Student: The target is a four helix bundle protein from the Microgenomates group. Its site mixes oily side chains with many charged ones, so how does a binder cover the first kind without stranding the second away from water?

The target sequence is MKGKVRKPEDIRERTFKFALRVIKLCKELPKNEINRVLINQVLRSGTSIGANLEEALGAHTKAEFTNSTNIAKKEARETNYWLRIMAESNSLKMKRRMENLLDEAEEILKILTSSVKKLKNT

The starting minibinder, 63 residues long, is MKMTAAAKADLKDALQKILRKIDAGEYEPDAPEDVKLRRRFYRAALNYPFSDLGEVILSVIEE

Structure prediction before any mutation:
């Protein structure tokens, strides 16, 4: 793997870095009652994206690979949902700070949606 | 479902090591040792029904 040209679109690396950015955001949020609920939800869903893509690498069949990739897509959609709620539930300064992360979350969802469509044919 | 104490410790150890390596500029996504660390972390995350996964991750980042 290391000997191949590294593409900017290695989704596994991208989703791992994304999970770390979500973790760092949650570190900076005020730990009020609402934010703790949102933090728990987004940490689970946000870290599960890459985890399911890593699981897909271990797949023995195309069906297994497709299923794990589809779960990653669903987790990315859930993560987009929680991040949007989080952005609207905190200060305007925090919302502006989240803009690049929200953009990345949407981009990851687009990539995984396309990947699943390609895997399922049609 | 709650994580066992052993699972929590394993998750914390893996995540702390990953974060330290990134801060030091030493994390290499395809290096065998870093792949092992990432997979240890991800095993906990794959068990997403755990109600305390978020709290465990938060405890690492609050340190």
């Amino acid at each position: 793997m290391k000997g191949k040209v590294r593409k900017p679109e290695d989704i596994r690396e991208r989703t791992f870095k994304f999970a770390l950015r979500v973790i760092k955001l949650c570190k900076e949020l005020p730990k009020n009652e609402i934010n703790r609920v949102l933090i728990n939800q987004v940490l689970r869903s946000g870290t599960s994206i890459g985890a399911n893509l890593e699981e897909a690498l271990g797949a023995h069949t195309k069906a297994e690979f497709t299923n794990s990739t589809n779960i990653a897509k669903k987790e990315a959609r859930e993560t987009n949902y929680w991040l949007r709620i989080m952005a609207e539930s905190n200060s305007l300064k925090m919302k502006r700070r989240m803009e690049n992360l929200l953009d990345e979350a949407e981009e990851i969802l687009k990539i995984l949606t396309s990947s699943v469509k390609k895997l399922k044919n049609t | 479902m709650k994580m066992t104490a052993a699972a929590k410790a394993d998750l914390k150890d893996a995540l702390q090591k990953i974060l330290r390596k990134i801060d030091a500029g030493e994390y290499e996504p395809d290096a065998p040792e870093d792949v092992k660390l990432r997979r240890r972390f991800y095993r906990a995350a794959l068990n997403y029904p755990f109600s305390d996964l978020g709290e465990v991750i938060l405890s690492v980042i609050e340190e």

Tutor: We can compare each binder mutant with the reference, meaning the best design so far. All the structures and binding effects here are inferred by computation, and none is observed in an experiment.

Student: A colleague thinks L15P binds more poorly than the starting design. Is that so?

Tutor: Yes, it is predicted to. L15, in the binder's first helix, only grazes target L20 and I23, yet the mutant has no reliable bound position. Proline lacks the backbone NH that a helix needs, so the likely problem is damage to the fold.

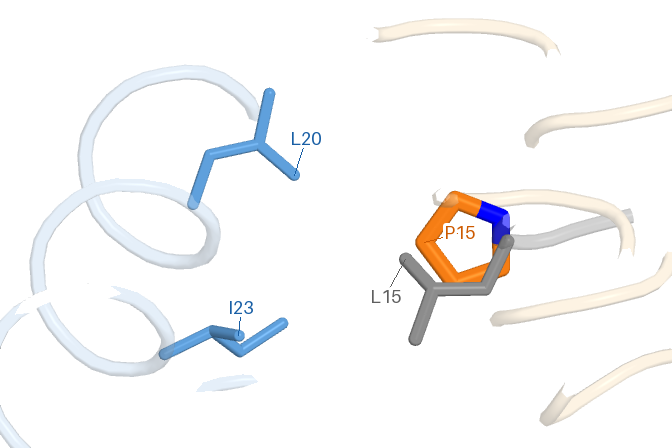
L15P overlaid on the reference pose near target L20 and I23, with the old side chain gray, the new orange and target residues blue. Here and below, any dashes link polar atoms that lie close in one sampled model; the discussion ignores those that don't recur across predictions.

Student: How does D30P with F41R change affinity?

Tutor: It probably lowers it greatly. Binder D30, in a loop, just brushes target M1, while F41 in helix 2 rests against target F16 and T47. The mutant cannot be placed with confidence. Burying arginine's charge there could be costly, though proline may also distort the loop.

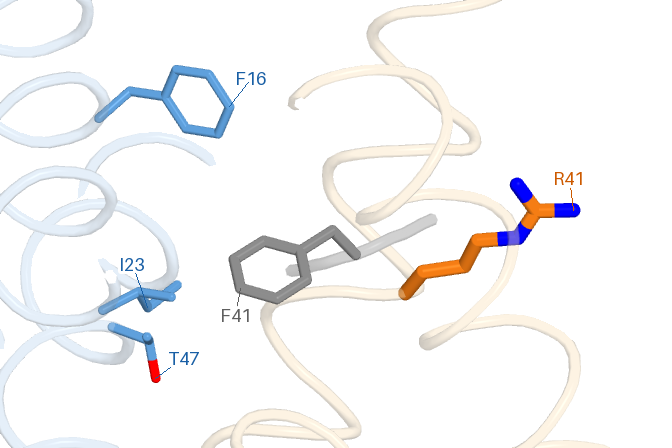
F41R overlaid on the reference pose, with target F16, I23 and T47.

Student: Is Y42R with E55L better, worse or the same?

Tutor: Worse, by prediction. Binder Y42 in helix 2 covers target F16, G50, A51 and E54, and binder E55 in helix 3 makes a backbone hydrogen bond with target N40. No dependable complex emerges for the mutant. A ring plausibly suits the shallow surface over glycine and alanine, but either mutation could be responsible.

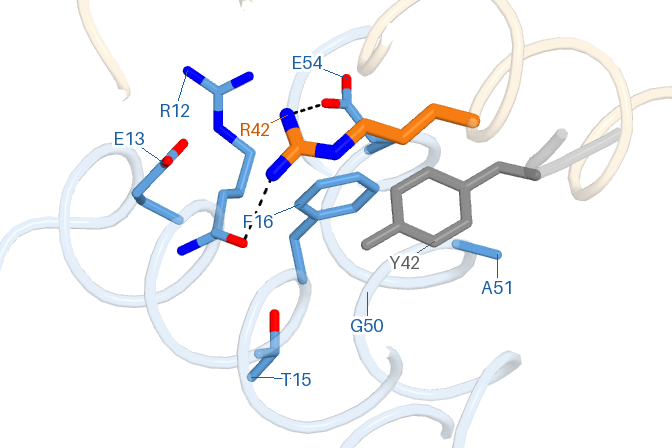
Y42R among target residues including F16, G50, A51 and E54.

Student: Where does R39H with F41V belong: stronger binder, weaker binder or no change?

Tutor: Weaker binder, as modelled. Binder R39 forms a salt bridge with target E54, and binder F41 lies on target F16 and T47. The mutant's placement is uncertain. Histidine is shorter than arginine and mostly neutral, and valine reaches less far than phenylalanine, so both contacts may suffer.

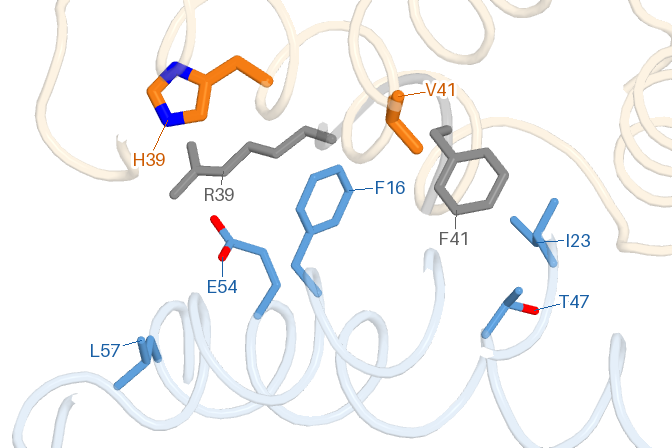
F41V and R39H, with target F16, I23, T47, E54 and L57.

Student: Does R38L bind less or more avidly than the reference?

Tutor: Less avidly, the prediction says. R38 in binder helix 2 leans on target F16, and with leucine no convincing bound arrangement appears. Being oily is evidently not enough beside that ring, so arginine's reach or charge may matter.

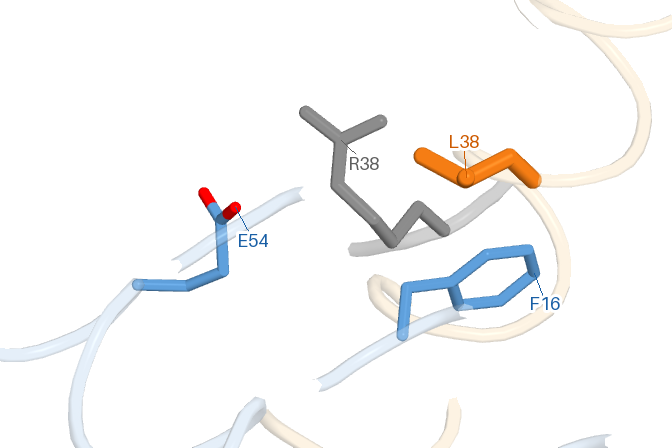
R38L beside target F16 and E54.

Student: My colleague expects I22F with E62D to weaken binding. Do you agree?

Tutor: No, predicted binding is far stronger, and this becomes the reference. In helix 1, binder I22 touches only target L20, whereas F22 spreads across K17, L20, R21 and K24. Binder L19 gains contact with target L20, and binder I61 with target L43. Meanwhile, position 62 trades its salt bridge to target R36 for a glancing contact with K31. Lysine and arginine have hydrocarbon stems on which a ring can lie, which may explain the gain, though the mutations come as a pair.

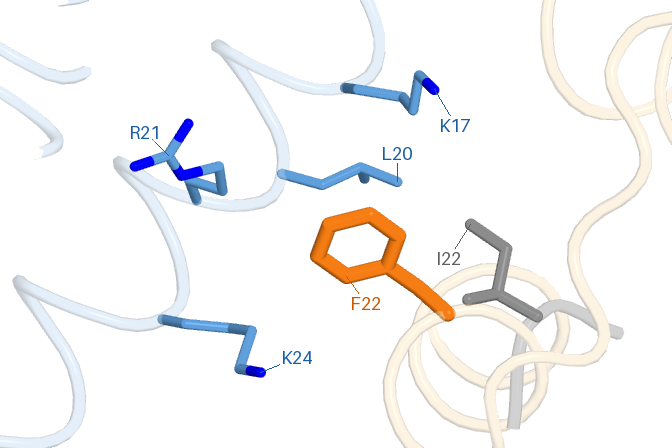
I22F with target K17, L20, R21 and K24.

Student: What does F22I with D30N do to affinity?

Tutor: It probably reduces it sharply. Binder position 22 shrinks back to touching target L20 alone. D30N removes a negative charge near target E13, which ought to be harmless or helpful. I therefore suspect the lost ring, although this mutant does not isolate it.

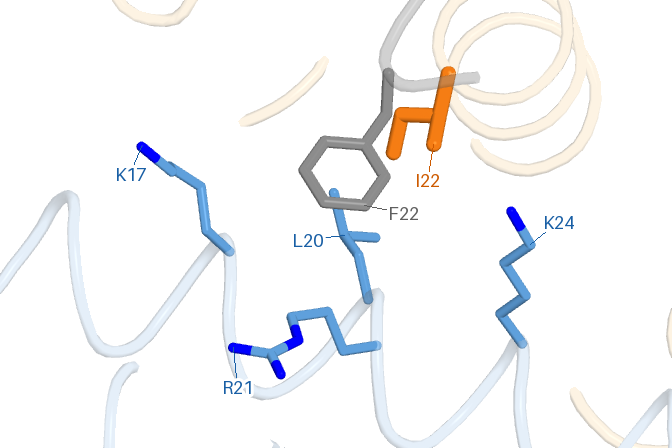
F22I with target K17, L20, R21 and K24.

Student: Is D23Y with R38Y better than the reference, worse or the same?

Tutor: It is computed to be worse. Binder D23 forms a salt bridge with target K24, and tyrosine keeps the contact without the charge pairing. Binder Y38 still meets target F16 and adds a hydrogen bond to E54. That bond apparently cannot make up for losing one or both charged side chains.

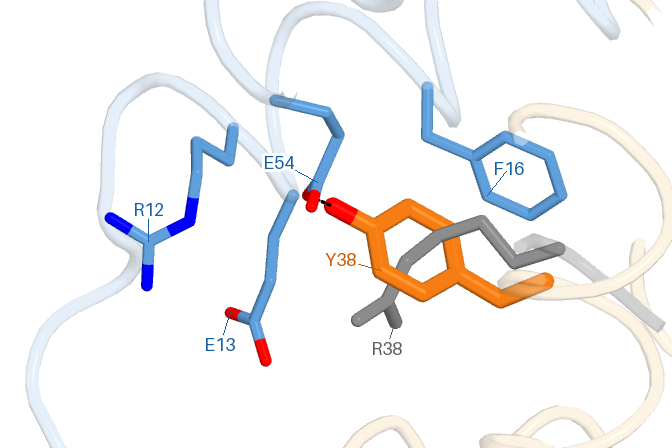
R38Y with target R12, E13, F16 and E54.

Student: Sort R20K with I61M: stronger, weaker or unchanged?

Tutor: Weaker, in the prediction. Binder position 20 has no lasting target contact with either residue. I61 in helix 3 nestles among target I23, C26, K27 and L43, while methionine keeps only C26 and K27. Branched isoleucine may fit this hollow better, though R20K could contribute.

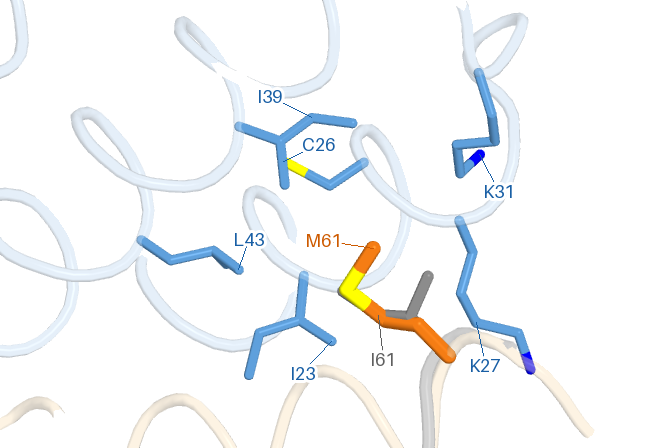
I61M with target I23, C26, K27, K31, I39 and L43.

Student: Does P29F with A45L bind less or more avidly?

Tutor: More avidly, as modelled, and both mutations join the reference. In the binder's loop, P29 touches target E13, while F29 reaches R12, E13 and F16. In helix 2, A45 scarcely meets target A51, while leucine presses on T47 and A51. Elsewhere, binder Y27 leaves target K17, binder Y42 loses a hydrogen bond to the target F16 backbone, and binder D30 no longer sits near the like charge of target E13. Fuller packing plausibly helps, but neither mutation can take sole credit.

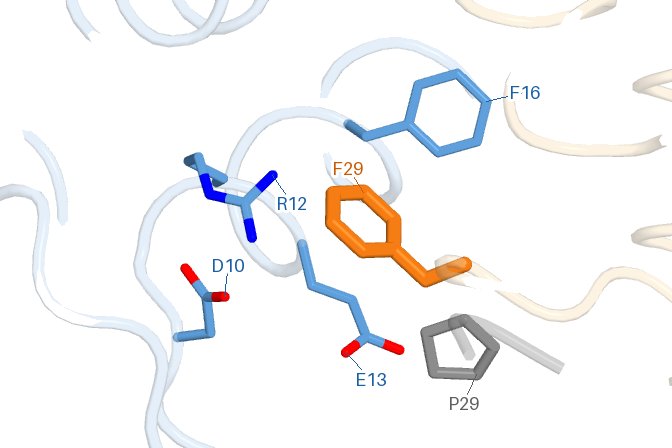
P29F with target D10, R12, E13 and F16.

Student: Does F22W with D62E bind more poorly, as my colleague suspects?

Tutor: No, predicted binding is comparable, so the reference stays. Tryptophan covers target K17 and L20, as F22 does in this reference. Binder E62 regains the salt bridge to target R36, while binder L19 loses target L20. These changes may be small or may cancel.

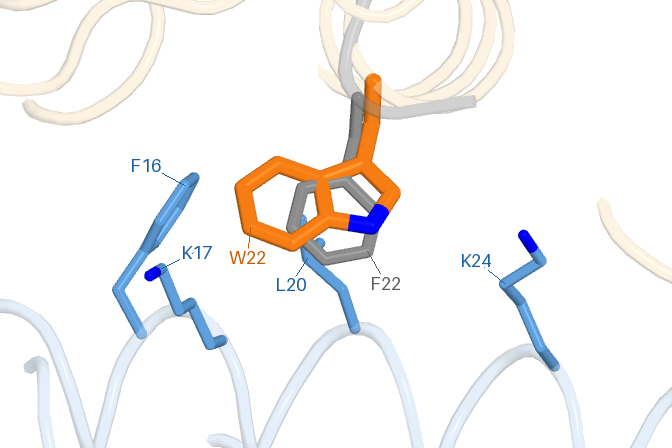
F22W with target F16, K17, L20 and K24.

Student: How does F22H alone affect affinity?

Tutor: It probably leaves it about unchanged, and F22 is kept. Histidine holds on to target L20 and exchanges packing on K17 for a hydrogen bond to K24, while binder L19 again loses target L20. The position seems to accept rings of differing size and polarity.

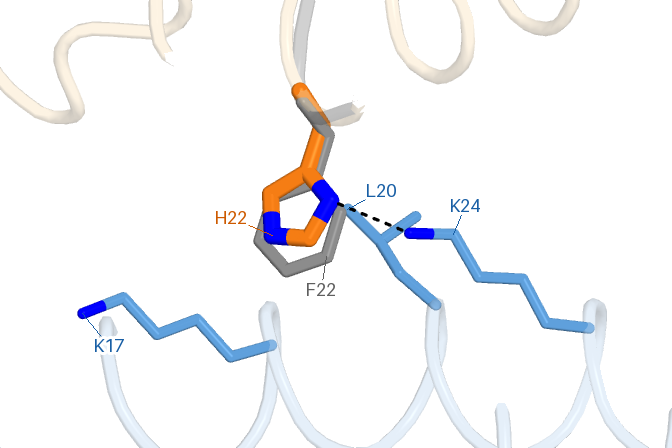
F22H with target K17, L20 and K24.

Student: Is F29Y with L46F better, worse or the same?

Tutor: About the same by computation, so neither is kept. Binder position 29 still covers target R12, E13 and F16, and position 46 in helix 2 still covers A51 and E55. Binder D23 gains packing on target K24, while binder R38 loses both a salt bridge to target E54 and an unfavorable approach to R12. The larger side chains find no new partners, which may explain the tie.

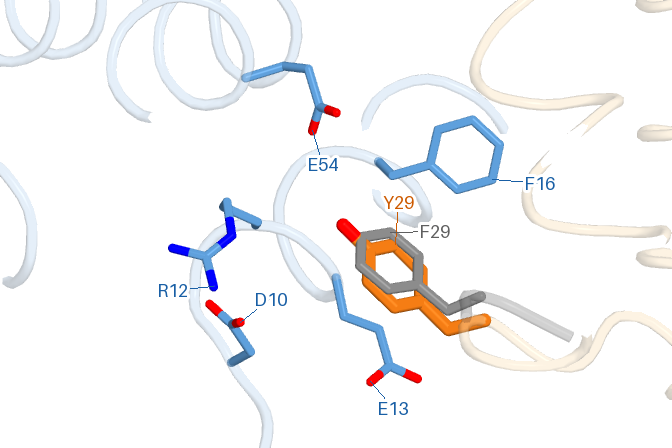
F29Y with target D10, R12, E13, F16 and E54.

Student: Which bin takes F29Q with I57A: stronger, weaker or no change?

Tutor: Weaker, by a large predicted margin. Binder F29 lies across target R12, E13 and F16, and I57 in helix 3 meets target L43. The mutant has no trustworthy pose. Both mutations remove nonpolar surface, a likely cause, but their shares are unknown.

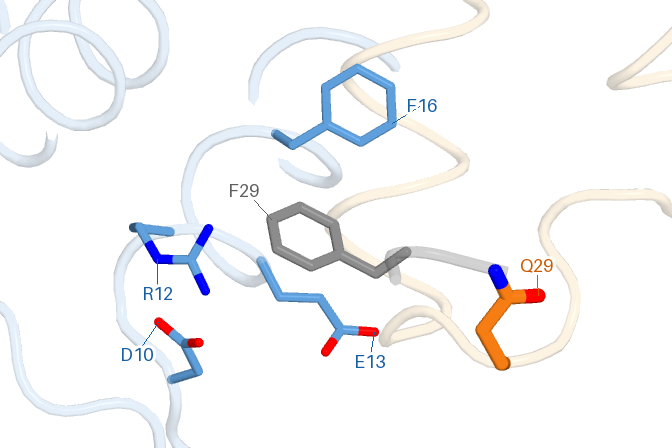
F29Q overlaid on the reference pose, with target D10, R12, E13 and F16.

Student: Does L53V bind less or more avidly?

Tutor: More avidly, according to the prediction, and it becomes the reference. L53 in binder helix 3 touches target R44 in the starting design, but in this comparison neither leucine nor valine keeps a steady hold on the target. The contacts do not explain the gain.

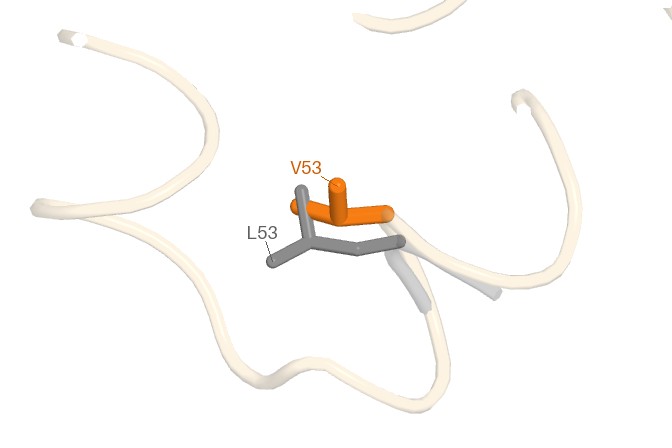
L53V, with no target residue near enough to be drawn.

Student: My colleague thinks L46R with D62E binds more poorly. Does it?

Tutor: No, modelled binding is similar, and the reference stands. Binder position 46 swaps packing on target A51 and E55 for a salt bridge to E55. Position 62 goes from brushing target K31 to pairing with R36, while binder R38 loses its bridge to target E54. Exposed charge pairs may gain little because water already solvates them well.

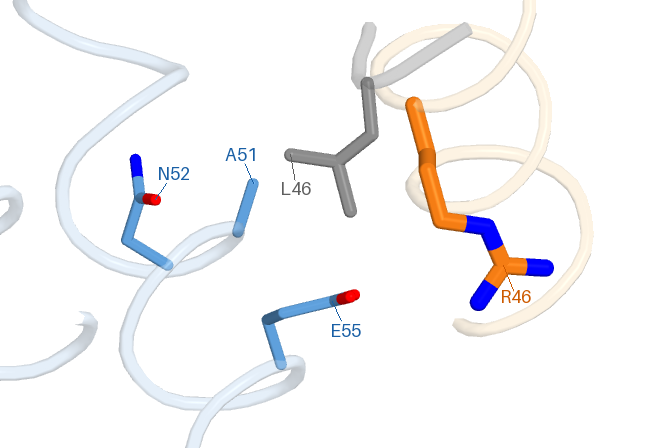
L46R with target A51, N52 and E55.

Student: Which design is best overall?

Tutor: The one carrying I22F, P29F, A45L, L53V and E62D. It is predicted to bind far better than the start, with a confidently modelled interface.

Its sequence is MKMTAAAKADLKDALQKILRKFDAGEYEFDAPEDVKLRRRFYRALLNYPFSDVGEVILSVIDE

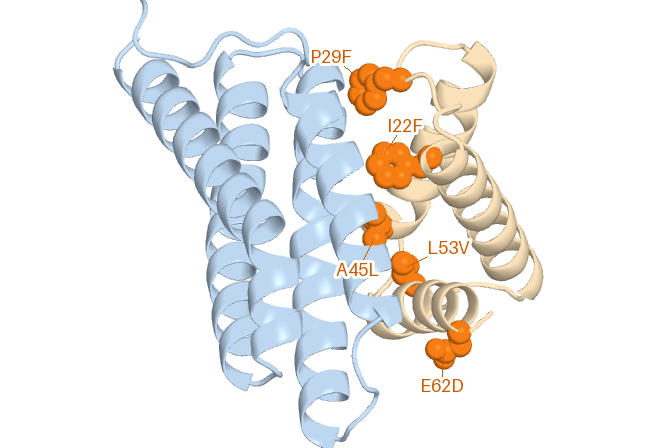
The whole final complex, with the target pale blue, the binder pale orange and side chains that differ from the start as orange spheres.

Student: So what does this target want from a binder?

Tutor: The predictions favor rings that cover its oily residues along with the stems of charged neighbors. That means an aromatic at binder position 22, over target L20, and phenylalanine or tyrosine at 29, over target R12, E13 and F16. In helix 2, they favor F41, Y42 and L45 along the target surface from T47 to E54, with arginines at 38 and 39 pairing with target E54. In helix 3, they favor I57 against target L43, I61 against target I23, C26 and K27, and valine at 53 for reasons unclear. Binder positions 46 and 62 appear tolerant.

They argue against proline within helix 1, replacing R38 with leucine, shrinking or charging the central rings, trimming the nonpolar contacts, and counting on extra exposed salt bridges. Many of these preferences come from paired mutations, so they are firmer as a pattern than at any single position.